# An antibody Fv against a plasmid stabilization system protein

An arginine in a target loop, held between acidic side chains from both antibody chains, marked the modelled binding site on a plasmid stabilization system protein from Alphaproteobacteria. Every structure and binding effect described here was computed, not measured.

Target sequence: MTRPWRLTRQAEESLTEIALWTYETFGPAQAEAYEAELLDCCERIAAGEAVTQGCDVLVPGAEGLRFARAGGHHVVFVEREGAVVVVDVVHQRMDLARRVRELGH

Starting Fv: VH: QVQLVQSGAEVKKPGASVKVSCKGSGYTITGQEIHWVRQAPGQRLEWIGEIILPFGKAYYNQKFKGRVTLTVDISASTAYMELSSLRSEDTAVYYCARAEGLTPFDLQMAVWGQGTLVTVSS VL: DVVMTQSPLSLPVTPGEPASISCRSSQSLMVDEDSNDLNWYLQKPGQSPQLLIYGASNRASGVPDRFSGSGSGTDFTLKISRVEAEDVGVYYCMQDLLAPDTFGQGTKVEIK

Computed backbone of the complex, before any changes:
Amino acid sequence: MTRPWRLTRQAEESLTEIALWTYETFGPAQAEAYEAELLDCCERIAAGEAVTQGCDVLVPGAEGLRFARAGGHHVVFVEREGAVVVVDVVHQRMDLARRVRELGH
Amino acid sequence: QVQLVQSGAEVKKPGASVKVSCKGSGYTITGQEIHWVRQAPGQRLEWIGEIILPFGKAYYNQKFKGRVTLTVDISASTAYMELSSLRSEDTAVYYCARAEGLTPFDLQMAVWGQGTLVTVSS
Amino acid sequence: DVVMTQSPLSLPVTPGEPASISCRSSQSLMVDEDSNDLNWYLQKPGQSPQLLIYGASNRASGVPDRFSGSGSGTDFTLKISRVEAEDVGVYYCMQDLLAPDTFGQGTKVEIK
């Protein structure tokens, strides 16, 4: 039932930056727990178990991009041919509409 | 226990800048977010932006892009909001608020400063 | 920006009676099946806002149990089971799912 999923290079870089920031700010235990939460969200997206919305609520015409919330971040992804591709993980306070325009265009 | 004390009221002319301070008492600025919110007379509350501590990463409401700068002086436990190119529409009470929560990633604005009235008039 | 719409905008009440305030968002605020990024604030006359409810239904520390929040998706309600004189002020809903954070117009609760 769970679809395959993967991270783009941008999403991997974002996760690395989040892990470093979390480690430096809150220590290794919190960084590990938070990384697990973000990856669990990716699993739930692929299983069809996550609450998600289309990015078209932010950017007209961006129906192919979707987002889900995990902790203090949005996991941005596309669905294609039975798979989930996570294209970025962005802080919830970042201008998501602007970021979506950058990712889709 | 934790209190946020803001600087006093300001009267400014259009085109000037204002810098409002928000001093935290009884806390260190580690793993916290300081938000800024304003309320023009008779209007709803409006989110200006936030600064995430201790690294000072700021996020802004795009409505204020280019006019607002959020900074922090960790050693003084004081956050600052500077708003430039003031217009009469910027007349409002400006609040700082500290986000609190169970984890550093699930925070709500629970502790508020007393507010700073900024009046912009010719 | 997510538009937050409150109803009613003015709510005269008699102490001891219930009160109910509605809030509607222009997009779903759902985070998971049980969680929504919808908060309620009270601004008493002459005071700073104070947090009442977070996550649609969780009372903030020190908030009396006569306050309750409910709703999901785009429709939310704040209820006061028995209004007291100290409950007067302006109530705001606020979303923090999608930046910028946005507030409703406010509902002014006052004694008749």

Antibody residues carry the prefix H: or L: and are numbered sequentially along each chain; target residues have no prefix. The arginine, Arg93, formed salt bridges with H:Glu50 and L:Asp101. The heavy chain also covered helical Trp21, Phe26 and Tyr34, while the light chain met the strand residues Phe67, Arg69 and His74. Each trial applied one or more swaps to the template, the best design up to that point.

## The CDR3 loops and the surroundings of Arg93

Trial 1 made H:F105V + L:A99D, replacing residues that rested on Tyr34 and Arg93, respectively. Predicted binding was essentially unchanged, and the template was kept. The valine still reached Tyr34 and added Gly71, whereas the aspartate lost Arg93 and lay near the like-charged Asp95. Other contacts were both gained and lost, so opposing effects may have cancelled.

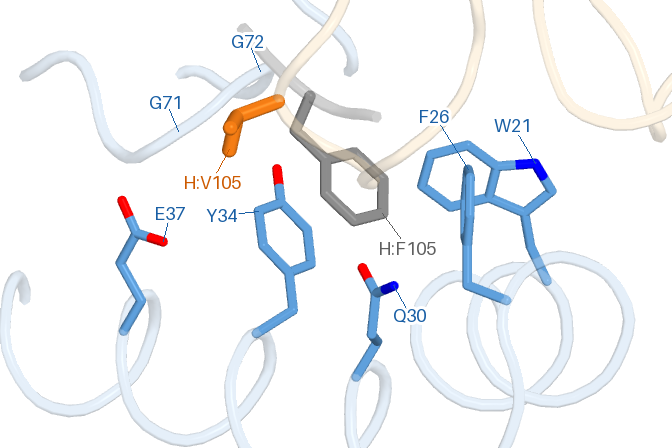
H:F105V near Trp21, Tyr34 and Gly71, with the old side chain gray, the new one orange and target residues blue. Only one of the repeated predictions is pictured each time, with dashes for its possible hydrogen bonds; the text goes by what most predictions agree on, which may be fewer bonds.

In trial 2, L:L97F replaced a leucine that lay against His74 and shared a backbone hydrogen bond with it. Predicted binding improved, and the variant became the template. The phenylalanine kept the hydrogen bond and packed against Phe67, suggesting that an aromatic ring suited this strand surface.

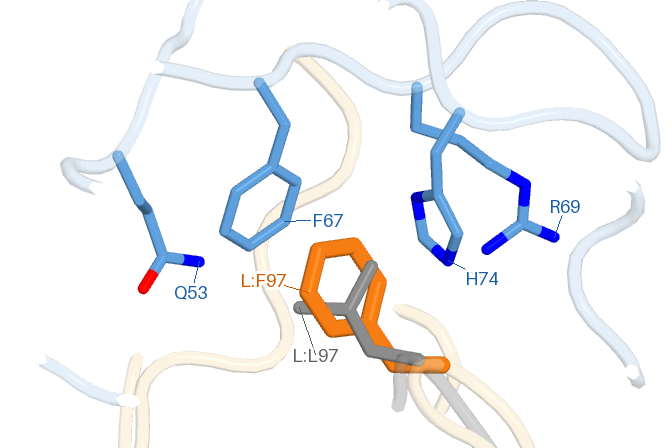
L:L97F beside Phe67, Arg69 and His74.

Trial 3 tested H:P104Q + L:S28N. The proline had touched Phe26, and the serine's backbone had bonded to Gln53. The modelled interaction stayed about as strong, so neither swap was retained. Both contacts survived, H:Gln104 added a hydrogen bond to Thr22, and L:Asn28 leaned on Gln53, but L:Leu98 left Phe67. New polar contacts may barely have repaid the cost of displacing water.

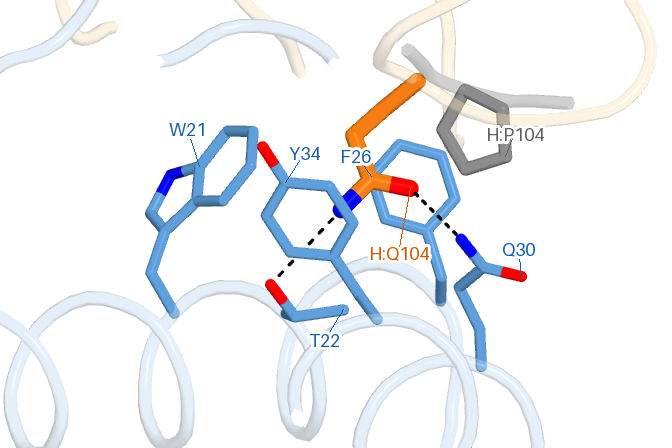
H:P104Q with Thr22, Phe26 and Gln30.

Trial 4 combined H:K57A + H:Y59F + L:D101Y. The lysine had no stable contact, the tyrosine lay against His91, Arg93 and Met94, and the aspartate paired with Arg93. Predicted affinity was about the same, and the template stood. In a shifted pose, H:Phe59 met Met94 and Asp95, and L:Tyr101 lay against Arg93, where packing perhaps compensated for the lost salt bridge.

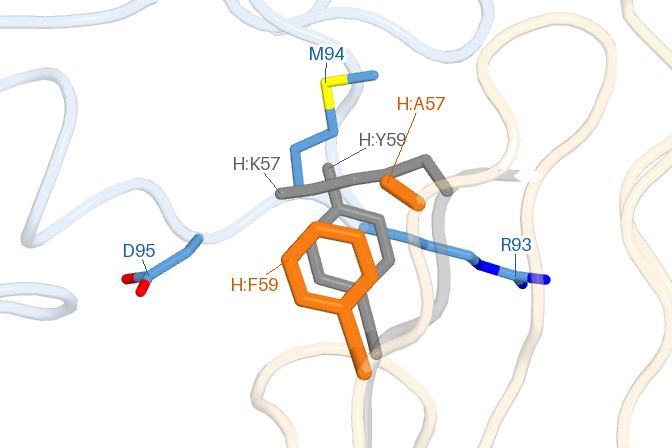
H:Y59F + H:K57A near Arg93, Met94 and Asp95, with the old binder laid onto the new pose.

Trial 5, L:F97D, exchanged the residue that contacted Phe67 and bonded through its backbone to His74. Predicted binding was greatly reduced, and the swap was discarded. No reliable pose emerged. Since both leucine and phenylalanine had been accommodated, the likely cause was a charge placed where nonpolar packing was needed.

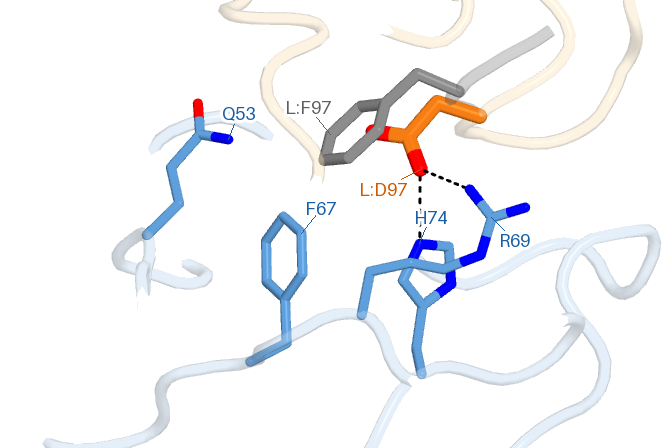
L:F97D with Phe67, Arg69 and His74.

## CDR-H2 and neighboring CDR-L3

Trial 6 introduced H:I52Y + H:L102P. The isoleucine had rested on Trp21, while the leucine had no consistent partner. The modelled interaction got stronger, and both swaps were carried forward. H:Tyr52 packed against Trp21 and His91 and hydrogen-bonded to the latter. This offered a plausible explanation, although H:Pro102, still without steady contact, may have contributed by shaping its loop.

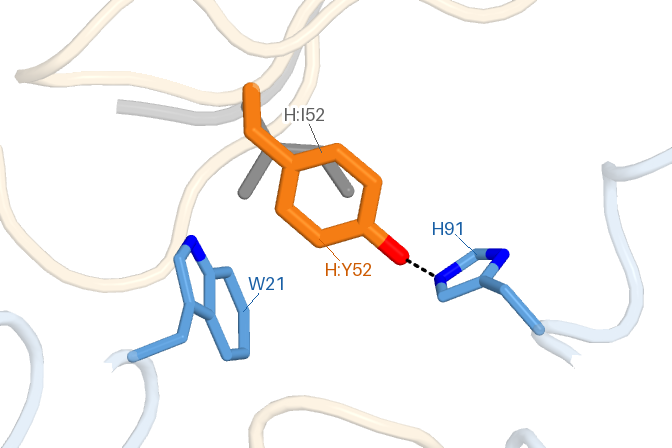
H:I52Y with Trp21 and His91.

In trial 7, L:L98Y replaced a leucine that by then touched His74. The swap was expected to reduce affinity and was dropped. The tyrosine hydrogen-bonded to Gln53 and contacted Leu58 and Phe67, so its contacts did not explain the loss.

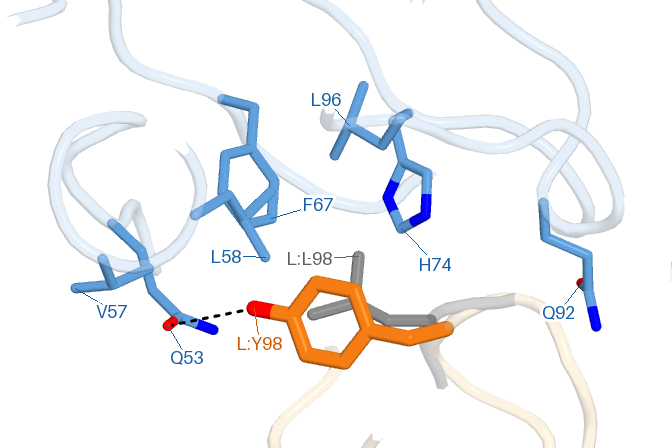
L:L98Y among Gln53, Leu58, Phe67 and His74.

Trial 8, H:P54K, altered a proline with no lasting target contact. Predicted binding improved, giving a new template. The lysine lay along Thr25 and hydrogen-bonded to the backbone of Glu24. Its length probably let it reach a helix that proline had not engaged.

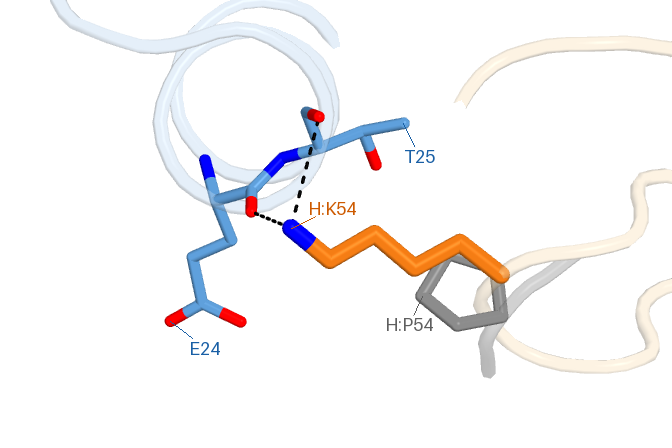
H:P54K next to Glu24 and Thr25.

Trial 9 paired H:F55T + L:D32S. The phenylalanine had covered Trp21, Glu24 and Thr25, and the aspartate had grazed Val51. Together the swaps were expected to enhance affinity, and both entered the template. The threonine retained only Thr25, while the serine remained at the edge of Val51. These contacts gave no clear reason for the gain, and neither swap was tested alone.

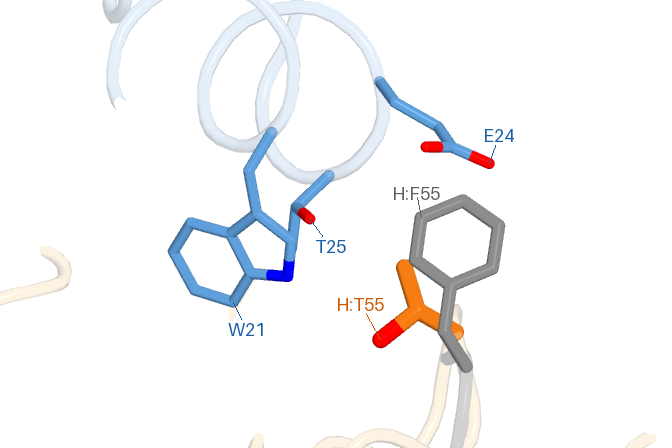
H:F55T with Trp21, Glu24 and Thr25.

## CDR-L1 and the helix bearing Glu37 and Arg44

Trial 10 applied L:S28L + L:V31D to the serine bonded to Gln53 and the valine lying on Arg69. The modelled interaction got weaker, and the template was kept. Both contacts persisted, the leucine added packing against Gln53, and L:Ser32 gained hydrogen bonds to Arg44 and Arg69. The cause was unclear, though L:Asp31 made no salt bridge with Arg69 and may have been costly to desolvate.

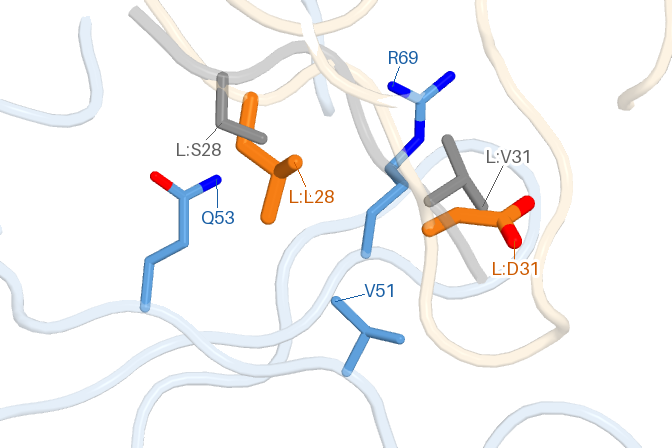
L:S28L + L:V31D near Val51, Gln53 and Arg69.

Trial 11 comprised H:T103R + L:V31T + L:S35T. Of the old residues, only the valine had a steady partner, Arg69. Predicted binding improved, and all three swaps were adopted. H:Arg103 formed a salt bridge with Glu37, L:Thr31 stayed on Arg69, and L:Thr35 made no stable contact. Elsewhere, L:Ser32 bonded to Arg44 and H:Phe105 reached His73, while H:Thr55 left Thr25. The new charge pair was a plausible contributor but was not isolated.

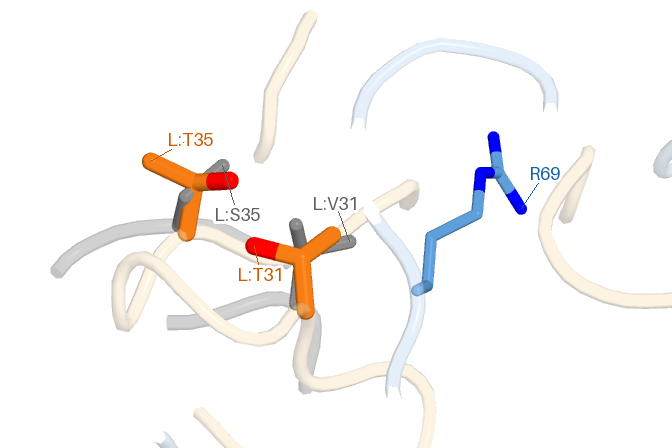
L:V31T + L:S35T with Arg69.

In trial 12, L:E33K + L:D34S replaced a glutamate that paired with Arg44 but lay near Glu37, and an aspartate that brushed Val51. The modelled interaction strengthened, and this variant became the template. L:Lys33 packed against Arg44 despite their like charges, and L:Ser34 remained peripheral. Removing negative charge near the acidic part of this helix may have outweighed the lost salt bridge.

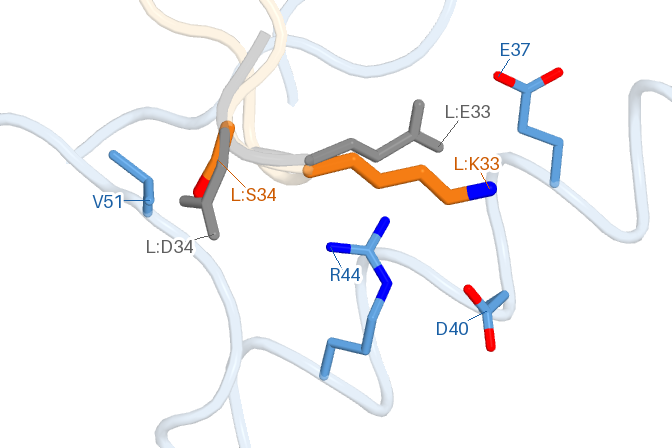
L:E33K + L:D34S near Glu37, Asp40, Arg44 and Val51.

Trial 13 made L:S28G + L:S32D. The first serine bonded to Gln53, and the second now hydrogen-bonded to Arg44 and the backbones of Val51 and Arg69. Predicted binding fell sharply, and the pair was rejected. The glycine kept its backbone bond. The aspartate gained a salt bridge with Arg44 and pressed against Cys41, Arg69 and Ala70, but lost the serine's side-chain bond to the Arg69 backbone. A confined carboxylate, a loop loosened by glycine, or both could have been responsible.

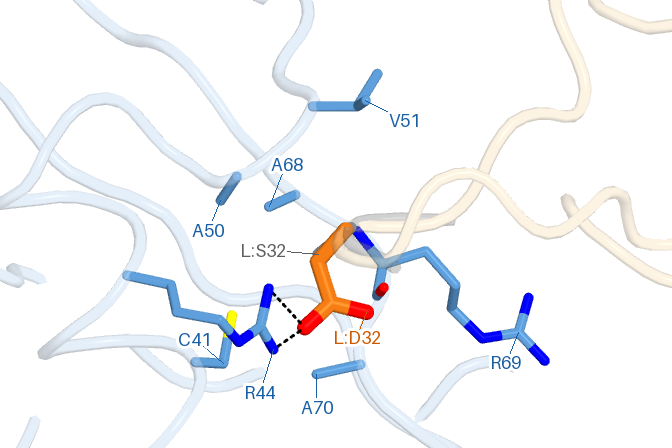
L:S32D among Cys41, Arg44, Val51, Arg69 and Ala70.

## The heavy chain at His91 and Arg93, with CDR-L1

Trial 14 combined H:E50R + L:T31R + L:S34D. The glutamate had paired with Arg93, the threonine had rested on Arg69, and the serine had skimmed Val51. The set was expected to reduce affinity greatly and was not kept. The complex could not be modelled with confidence. Repulsion was a likely cause, because each new arginine replaced the partner of a target arginine.

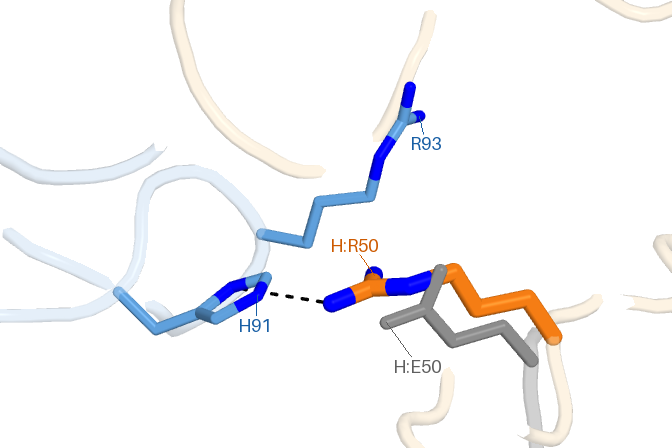
H:E50R with His91 and Arg93.

Trial 15, H:Y52L + L:S28D, changed the tyrosine that spanned Trp21 and His91 and the serine bonded to Gln53. The modelled interaction became much weaker, leaving the template in place. The leucine kept Trp21 but could not hydrogen-bond to His91, while the aspartate kept the backbone bond and packed against Gln53. As in trial 6, tyrosine appeared preferable to an aliphatic residue, although the added charge may also have mattered.

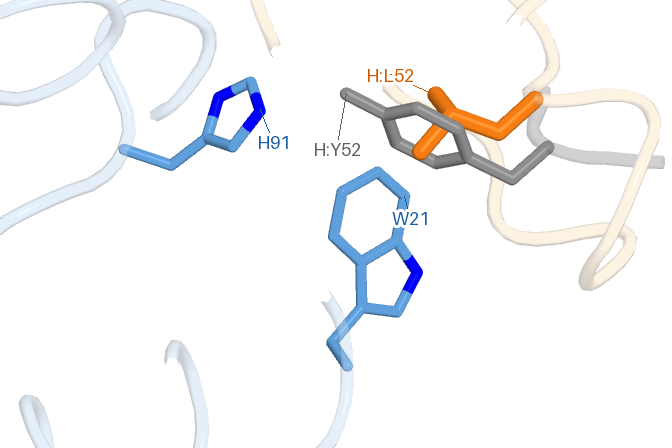
H:Y52L with Trp21 and His91.

## The interface as a whole

The best design was the template from trial 12, with a confidently modelled interface and predicted binding far better than at the start. It carried H:I52Y + H:P54K + H:F55T + H:L102P + H:T103R and L:V31T + L:D32S + L:E33K + L:D34S + L:S35T + L:L97F.

Final Fv: VH: QVQLVQSGAEVKKPGASVKVSCKGSGYTITGQEIHWVRQAPGQRLEWIGEIYLKTGKAYYNQKFKGRVTLTVDISASTAYMELSSLRSEDTAVYYCARAEGPRPFDLQMAVWGQGTLVTVSS VL: DVVMTQSPLSLPVTPGEPASISCRSSQSLMTSKSTNDLNWYLQKPGQSPQLLIYGASNRASGVPDRFSGSGSGTDFTLKISRVEAEDVGVYYCMQDFLAPDTFGQGTKVEIK

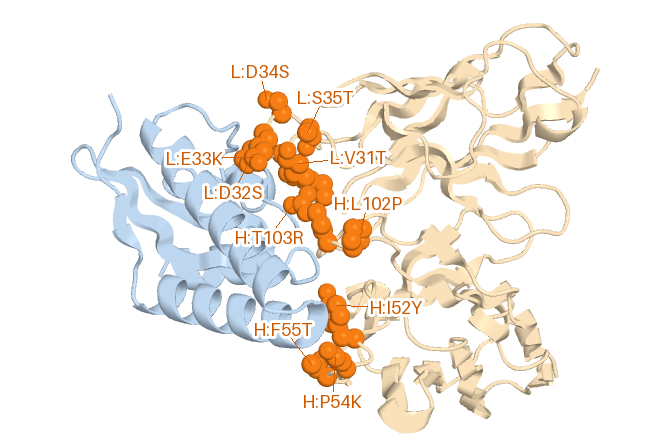
The final complex, with the target pale blue, the binder pale orange and side chains that differ from the start as orange spheres.

The predictions favored an aromatic ring at L:97 against Phe67 and a lysine at H:54 reaching Glu24 and Thr25, each supported by a single swap, as was leucine over tyrosine at L:98. Combined swaps pointed less directly to tyrosine at H:52 for Trp21 and His91, arginine at H:103 opposite Glu37, and a small hydroxyl side chain at L:32. H:Pro104 and H:Phe105 covered the helical aromatics, and H:Glu50 and L:Asp101 held Arg93, though variants altering H:104, H:105 or L:101 were tolerated.

The models disfavored aspartate at L:97 and a variant that set arginines opposite Arg93 and Arg69. They also preferred a less acidic CDR-L1: L:Asp37 kept its salt bridge with Arg69, but every variant that introduced an aspartate into this loop had weaker predicted binding, despite the target arginines nearby.